The target is a polyketide cyclase/dehydrase from an unclassified Pseudonocardia, and the sequence used here may be just one domain of it.

Target sequence: MTELYASAMLDHDVDRVWAVVRDFHGLALWQPAVAASAMGAPAAGRAVRVLTMADGATVVESLAALDDSDRSLVYEIVTSPYPVQHYRGRLELRPVTSIGATFIGWSIVVNAHPDDATDLIESLRQGILHRGLRGLAAHLDASTGSSDLSSKKTS

Starting design, an 88-residue minibinder: MSRFERFKEEAEKIAKHYGKNVEIFSFPSSLFVFVGDKAVEIYFQKDGVLFNVYADVESPEDLIGEIVESEEVTEEEALEKLREILSQ

Co-folded model of the target and the binder:
């Protein structure tokens, strides 16, 4: 069992960042590793997303927890063509009022077959965590520009 | 005293010793120490820490930097690594 962790401080209001992150089915809007996300049938009372990855793979994930007051989200892989036996991700946000920023922490707990573990762990760290956090920042920056344009609408 | 408070106190003591200005931020599972153009993140695990170093950090409020070092170490090793960074 391996635990991966990455974080960022984003120059955006925490409620704005949370509105993007909490949208379970909107992952493809900001995570470049994901080409598309479709709503799957709920399983055991949990929301399910069917992801088409940028490399063409299909990954199915379930929403294990969503806590708006704690601004945290937990998800798990249901099925995956990647060599993982267990995968649980958690995102959490905190306002950093002293500098006007938002902290986001992203942890992944994963079991991988030992022969694949080193390459998979680095792929997850770089291709999911870091790439995802950069994608989130880019999406928020673009939405800020869109928000400026939206402020031009009347009534 | 929590391991967060002990680590924060030692980090501040080391920074004062080397005449460095640092900003320290505490989160549920981690500490950030900002110094110069670097950020050090100490992510606390059950029996050790994940020690992350970010380079080319322009400001704390816009930290999306690349990790240039990431290592699982003991808390004492993390303090030694932090001391090395702050002594530069």
């Amino acid at each position: 069992m391996t635990e991966l962790y990455a974080s960022a401080m984003l120059d955006h209001d925490v409620d704005r960042v949370w509105a993007v992150v909490r949208d379970f089915h909107g992952l493809a809007l900001w995570q470049p590793a994901v080409a598309a996300s479709a709503m799957g049938a709920p399983a055991a009372g949990r929301a399910v997303r069917v992801l088409t990855m940028a490399d063409g793979a299909t990954v199915v994930e379930s929403l294990a927890a969503l806590d708006d007051s704690d601004r945290s989200l937990v998800y798990e892989i249901v099925t995956s063509p990647y060599p993982v036996q267990h995968y649980r991700g958690r995102l959490e946000l905190r306002p950093v009022t002293s500098i006007g920023a938002t902290f986001i922490g992203w942890s992944i707990v994963v079991n991988a077959h030992p022969d694949d573990a080193t390459d998979l762990i680095e792929s997850l760290r770089q291709g999911i965590l870091h790439r995802g956090l950069r994608g989130l920042a880019a999406h928020l920056d673009a939405s800020t520009g869109s928000s400026d344009l939206s402020s031009k609408k009347t009534s | 005293m929590s391991r967060f408070e002990r680590f924060k106190e030692e980090a501040e003591k080391i920074a004062k010793h080397y005449g460095k200005n640092v900003e320290i931020f505490s989160f549920p599972s981690s500490l950030f120490v900002f110094v110069g153009d670097k950020a050090v993140e100490i992510y606390f695990q059950k029996d050790g820490v994940l020690f992350n170093v970010y380079a080319d950090v322009e400001s704390p409020e816009d930290l999306i930097g690349e990790i240039v070092e990431s290592e699982e170490v003991t808390e004492e090793e993390a303090l030694e690594k932090l001391r090395e960074i702050l002594s530069q």

The site spans strand residues of the target (E3, Y5, S7, M9, L10, R94, V96 and F103), loop residues D11 and I99, and a helix carrying H130, R134 and A137. All structures and effects described here come from computation, not experiment. Every mutation is made in the binder, on the best design so far, called the baseline.

Problem: Is L63→I predicted to make this a weaker binder of the target?

Solution: No, a stronger one. L63, in the binder's second helix, rests against target M9 and shares a backbone hydrogen bond with it. Isoleucine, which branches closer to the backbone, only grazes target S7, A8 and M9, so its own contacts do not explain the gain. This design becomes the baseline.

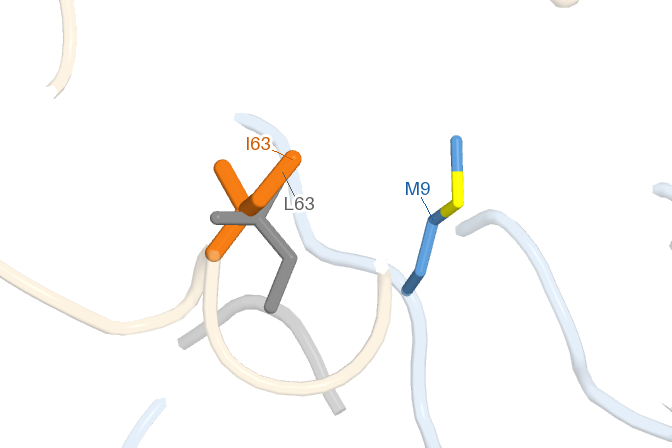
L63→I beside target M9, with the old side chain gray, the new one orange and target residues blue. In every panel, a dashed line is a polar contact in that particular model; the discussion ignores those that don't recur across predictions.

Problem: Would the binder be expected to bind better or worse after V68→L?

Solution: Far worse, with no reliable binding mode. V68, on the fifth strand, has no lasting contact with the target. Valine favors strands more than leucine does, so the cost may lie in the binder's own structure. The baseline stays.

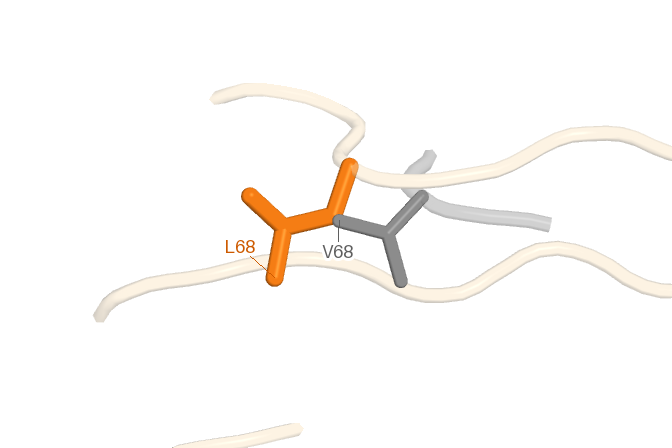
V68→L, with no target residue near enough to be drawn.

Problem: Does Q45→M make this a better binder in the prediction?

Solution: No, a much worse one. In the baseline, loop residue Q45 hydrogen-bonds to target E3. Methionine's side chain cannot donate such a bond, and the variant has no dependable placement, though that alone does not establish the cause. The mutation is not kept here.

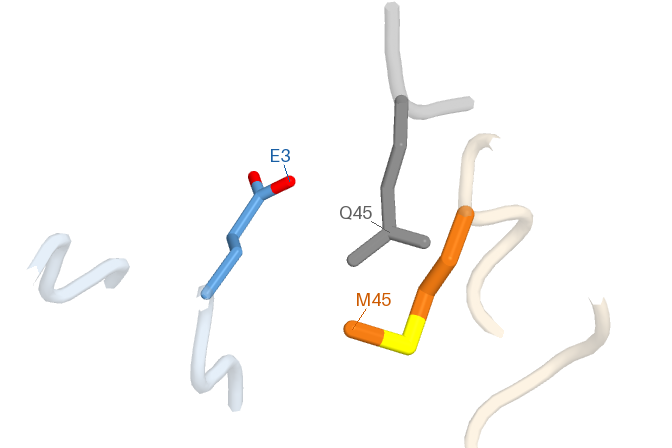
Q45→M beside target E3.

Problem: Rank E41→S against the baseline: which is predicted to bind more strongly?

Solution: The baseline, by a wide margin. E41, on the third strand, lies against target Y5 and hydrogen-bonds to both Y5 and S7. Serine is polar but probably too short to make those bonds, and how this variant docks is uncertain.

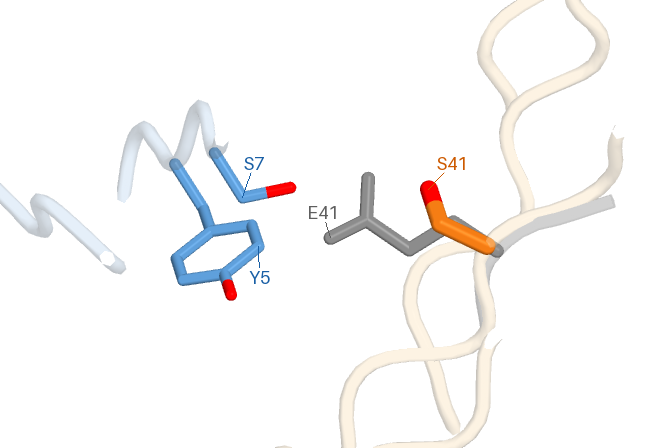
E41→S laid onto the baseline's pose, with target Y5 and S7.

Problem: Do F32→S, Y43→M and E61→H together weaken predicted binding?

Solution: Yes, greatly, and no convincing complex forms. F32, on the second strand, covers target S7, M9 and F103. Y43, on the third, leans on target E3 and Y5 and hydrogen-bonds to E3. E61, in the second helix, touches the like-charged target D11. Losing two aromatic rings is a plausible cause, but the three effects cannot be separated.

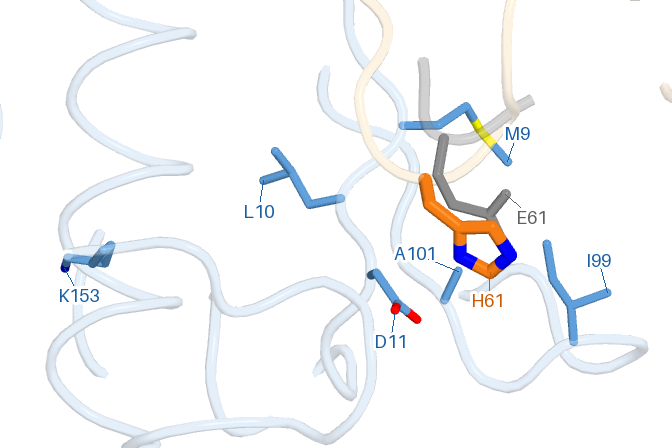
E61→H among target M9, L10, D11, I99 and A101.

Problem: Should binding be better or worse after P60→Y?

Solution: Much worse, apparently. P60, in the second helix, nestles against target I99. Tyrosine is far bulkier and lacks proline's hold on the backbone. Either difference could explain why the variant finds no clear position on the target.

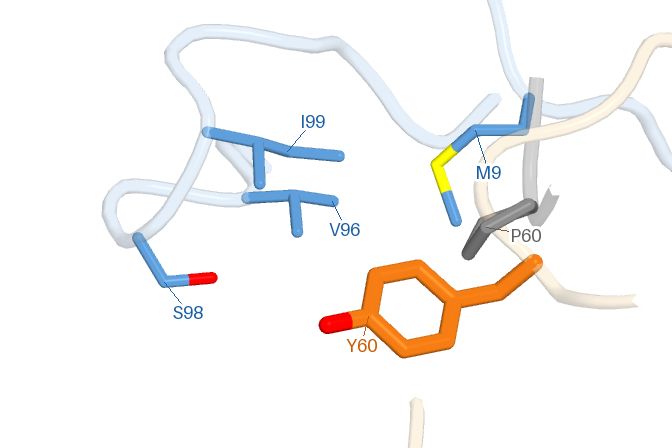
P60→Y near target M9, V96, S98 and I99.

Problem: Does S30→L give a better predicted binder?

Solution: No, a far worse one, without a trustworthy pose. S30, on the second strand, only brushes target Y5 and F103. Those aromatic neighbors might seem to suit leucine, but the result suggests either too little room or a need for serine in the binder's local fold.

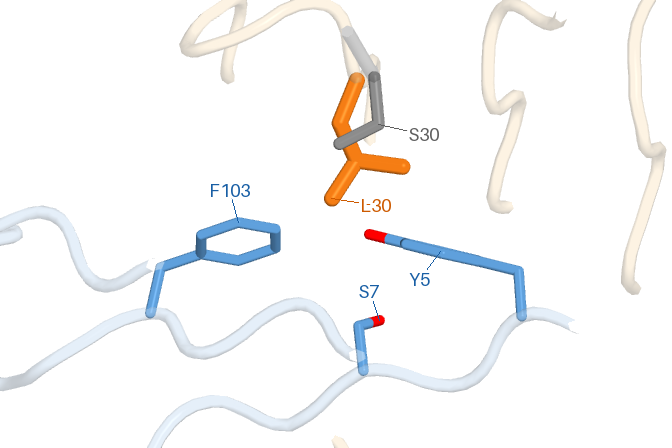
S30→L superimposed on the baseline's pose, with target Y5, S7 and F103.

Problem: Rank the design with F34→W, E41→A and E61→L against the baseline: which should bind more strongly?

Solution: The baseline, by far. F34, on the second strand, contacts target M9, and tryptophan needs more space. Alanine cannot make E41's side-chain hydrogen bonds to target Y5 and S7, while leucine puts a nonpolar group by target D11. The variant has no settled placement. The change at 41 is suspect, given the serine result, but is not isolated here.

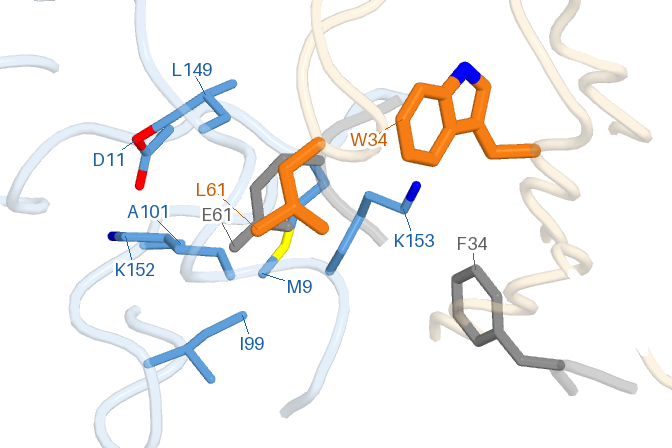
E61→L and F34→W, with target residues including M9, D11, I99 and A101.

Problem: Is F32→R expected to make the binder weaker?

Solution: Yes, much weaker, with its docking left in doubt. Arginine replaces the ring that lies over target S7, M9 and F103 with a flexible, charged chain. This mostly nonpolar patch probably offers little to repay the cost of burying a charge.

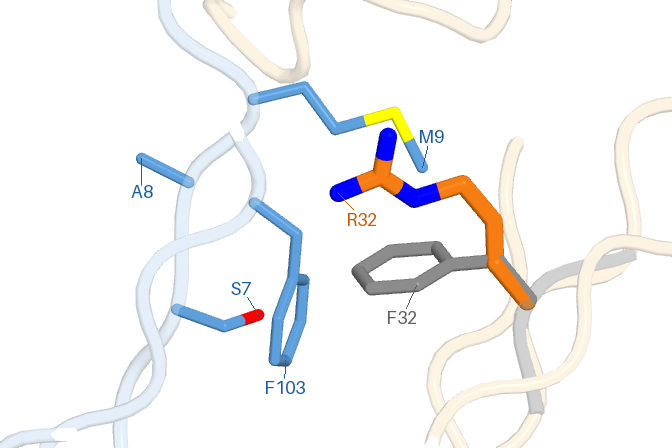
F32→R laid onto the baseline's pose, near target S7, A8, M9 and F103.

Problem: Would predicted binding be better or worse after Y43→R?

Solution: Far worse. Arginine could in principle pair with target E3, yet no credible complex emerges. Tyrosine both hydrogen-bonds to E3 and sets a flat ring against target E3 and Y5, a fit that opposite charge apparently cannot replace.

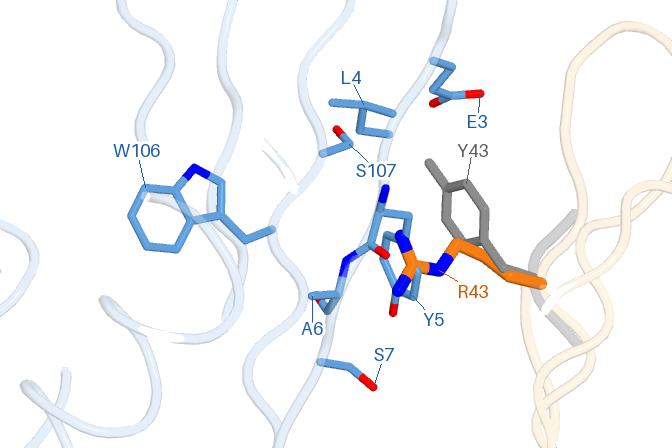
Y43→R overlaid on the baseline's pose, with target residues including E3, Y5, S7 and S107.

Problem: Does E41→R improve the modelled binding?

Solution: No, it makes it much worse and leaves the pose unresolved. Arginine is long enough to reach target Y5 and S7, but it reverses the charge and donates hydrogen bonds where glutamate accepts them. Together with the serine result, this suggests that both reach and chemistry matter here.

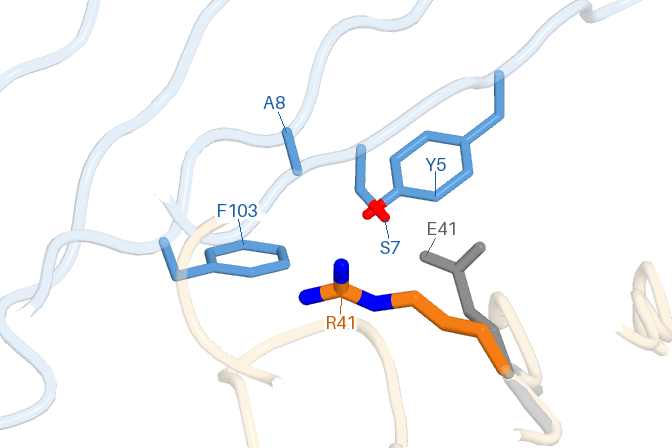
E41→R placed on the baseline's pose, near target Y5, S7, A8 and F103.

Problem: Rank the design with Y54→F, E61→A and I63→V against the baseline: which is predicted to bind more strongly?

Solution: Neither; they look about equivalent. Position 54, on the fourth strand, skims target S7 with or without its hydroxyl. A61 removes the like charge by target D11, still touches it and gains a backbone hydrogen bond to it. V63 settles against target M9, also with a backbone bond, but the binder's F34 loses its contact with M9. Gains and losses may cancel, and the baseline stays.

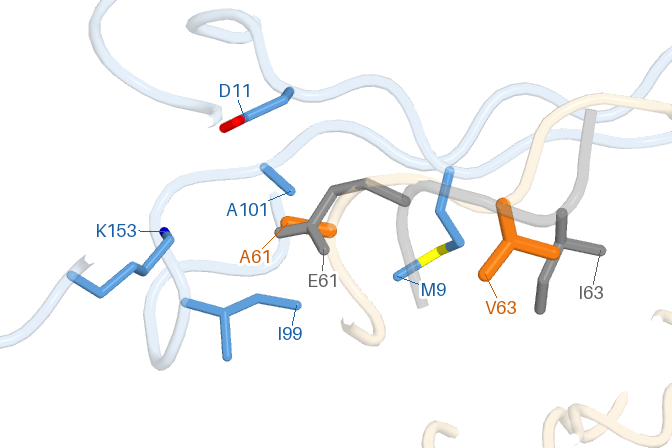
E61→A and I63→V near target M9, D11, I99 and A101.

Problem: Do F25→R, F27→L and Y43→F make this a weaker binder in the prediction?

Solution: Yes, far weaker, with no well-defined complex. On the first strand, F25 lies against target M9, V96 and I99, and F27 against target M9, R94, V96 and F103. The mutations put a charge into this cluster, shrink one of its members and remove the hydroxyl that Y43 offers target E3. Any of them could contribute.

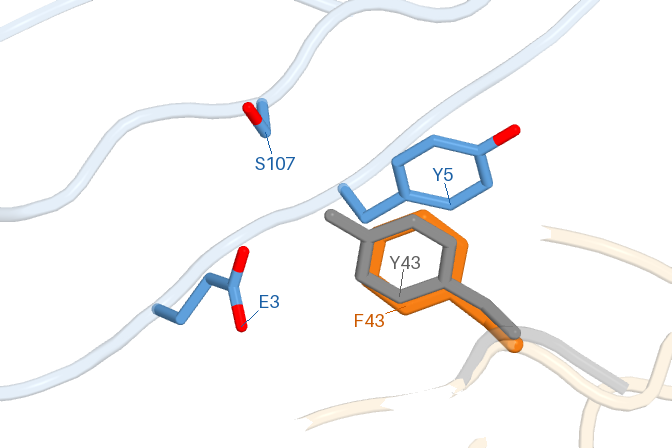
Y43→F laid onto the baseline's pose, with target E3, Y5 and S107.

Problem: Is binding expected to be better or worse after F27→W?

Solution: Much worse, and the binder's placement becomes unreliable. Tryptophan stays aromatic but is larger. The space that F27 fills among target M9, R94, V96 and F103 may be too closely fitted for a second ring.

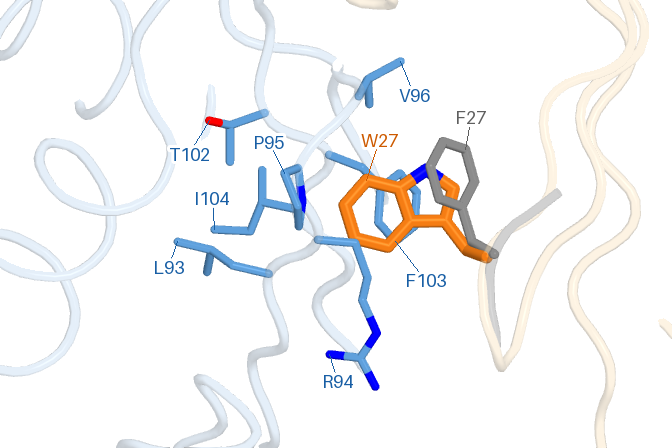
F27→W overlaid on the baseline's pose, with target residues including R94, V96 and F103.

Problem: Do F27→Y, E41→D and Q45→N make a better predicted binder?

Solution: No, a far worse one, lacking a dependable pose. Each change is conservative. Tyrosine adds a hydroxyl to the ring by target V96 and F103, while aspartate and asparagine shorten the side chains that reach target Y5, S7 and E3. The geometry seems exacting, though no single mutation can be blamed.

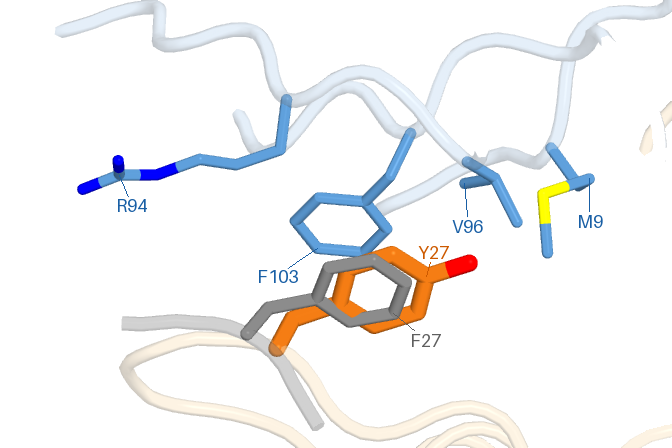
F27→Y among target M9, R94, V96 and F103.

Problem: Rank E61→S against the baseline: which binds more strongly in the prediction?

Solution: The variant appears stronger. E61 holds a negative charge close to target D11, whereas the small, neutral serine only lightly touches target M9, L10, D11, I99 and A101. Relief of repulsion is a likely reason. Alanine, histidine and leucine also remove the charge, but they came with other mutations that may have masked any benefit. E61→S joins L63→I in the baseline.

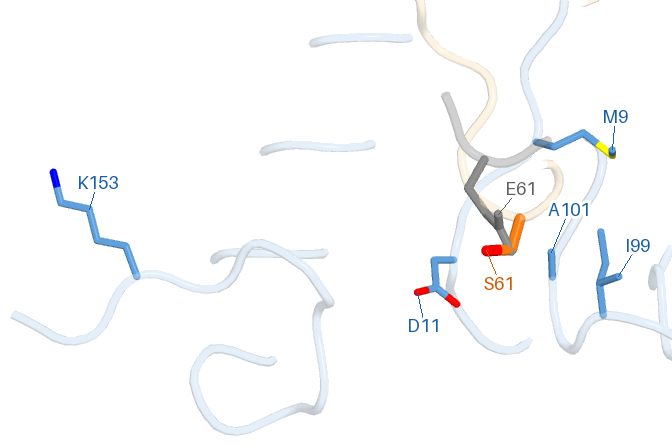
E61→S near target M9, D11, I99 and A101.

Problem: Does F25→E weaken the predicted binding?

Solution: Yes, severely. F25 sits against target M9, V96 and I99, while glutamate keeps no lasting contact with the target. These nonpolar side chains offer a carboxylate no partner, which probably accounts for the loss. The baseline stays.

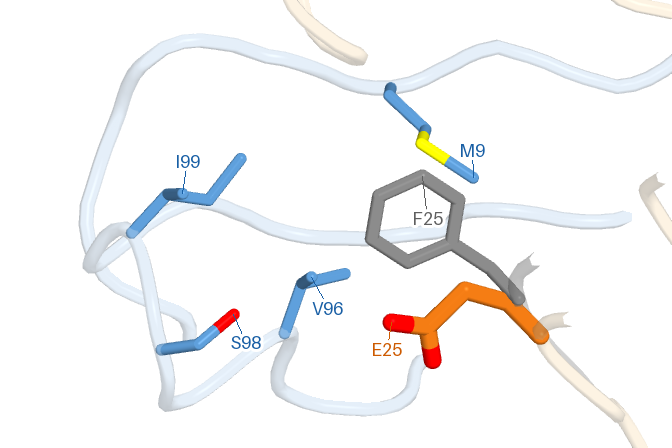
F25→E near target M9, V96, S98 and I99.

Problem: Would the binder be expected to bind better or worse after Q45→M, D56→E and G65→N?

Solution: Better. All three lie in loops. M45 rests against target E3, replacing Q45's hydrogen bond to that residue's backbone. Position 56 has no stable target contact before or after, and N65 loses the backbone hydrogen bond that G65 makes to target R134. Elsewhere, the binder's P60 gains contact with target M9, S61 hydrogen-bonds to target D11, and I64 trades target L10 for L133.

A small reseating of the second helix may explain the gain, but no one mutation can take the credit. Q45→M alone fares very badly on an earlier baseline, so its effect seems to depend on the rest of the sequence. All three mutations are kept.

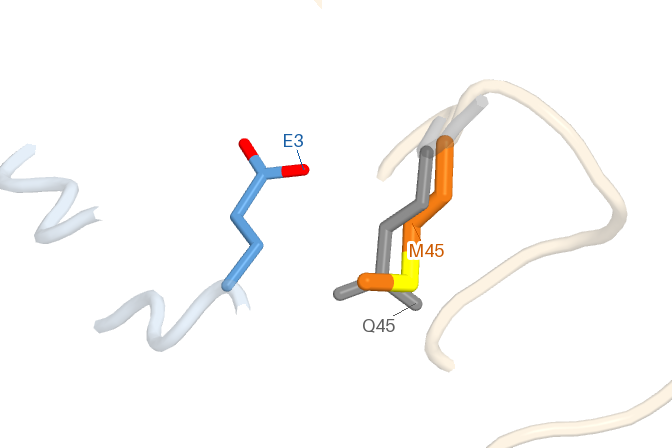
Q45→M next to target E3.

The best design overall carries Q45→M, D56→E, E61→S, L63→I and G65→N. It is predicted to bind far better than the starting design, and its interface is modelled with confidence.

Final sequence: MSRFERFKEEAEKIAKHYGKNVEIFSFPSSLFVFVGDKAVEIYFMKDGVLFNVYAEVESPSDIINEIVESEEVTEEEALEKLREILSQ

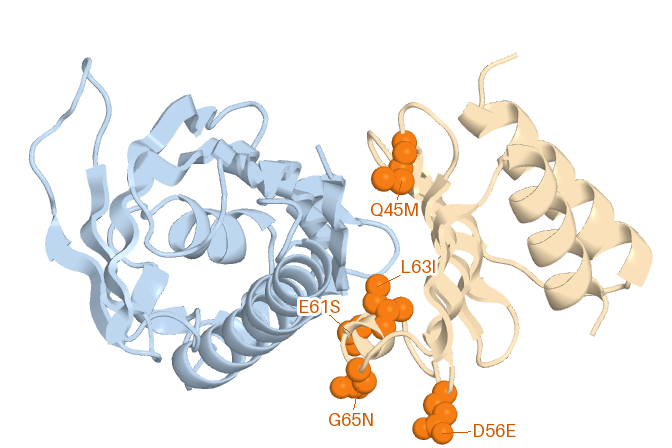
The whole final complex, with the target pale blue, the binder pale orange and side chains that differ from the start as orange spheres.

The predictions favor a binder that covers the target's nonpolar patch of M9, V96, I99 and F103 with phenylalanines at 25, 27, 32 and 34. Charge at 25 or 32 and a larger ring at 27 are strongly disfavored, while the case for F34 rests mainly on its contact with M9. Next to this patch, they favor glutamate at 41 to hydrogen-bond with target Y5 and S7, and tyrosine at 43 to lie against target E3 and Y5 and bond to E3. The binder's P28, against target E92 and R94, and L50, against target Y5, also contribute contacts but are untested.

Along the second helix, the predictions favor proline at 60, a small neutral serine at 61 facing target D11, and isoleucine at 63 by target A8. The unchanged I64 reaches target A8, L133 and R134. Methionine at 45 is supported only in its final context. The changes to avoid are a negative charge beside target D11, serine or arginine at 41, arginine at 43, and added bulk at 30, 60 or 68, even where the original side chain hardly meets the target.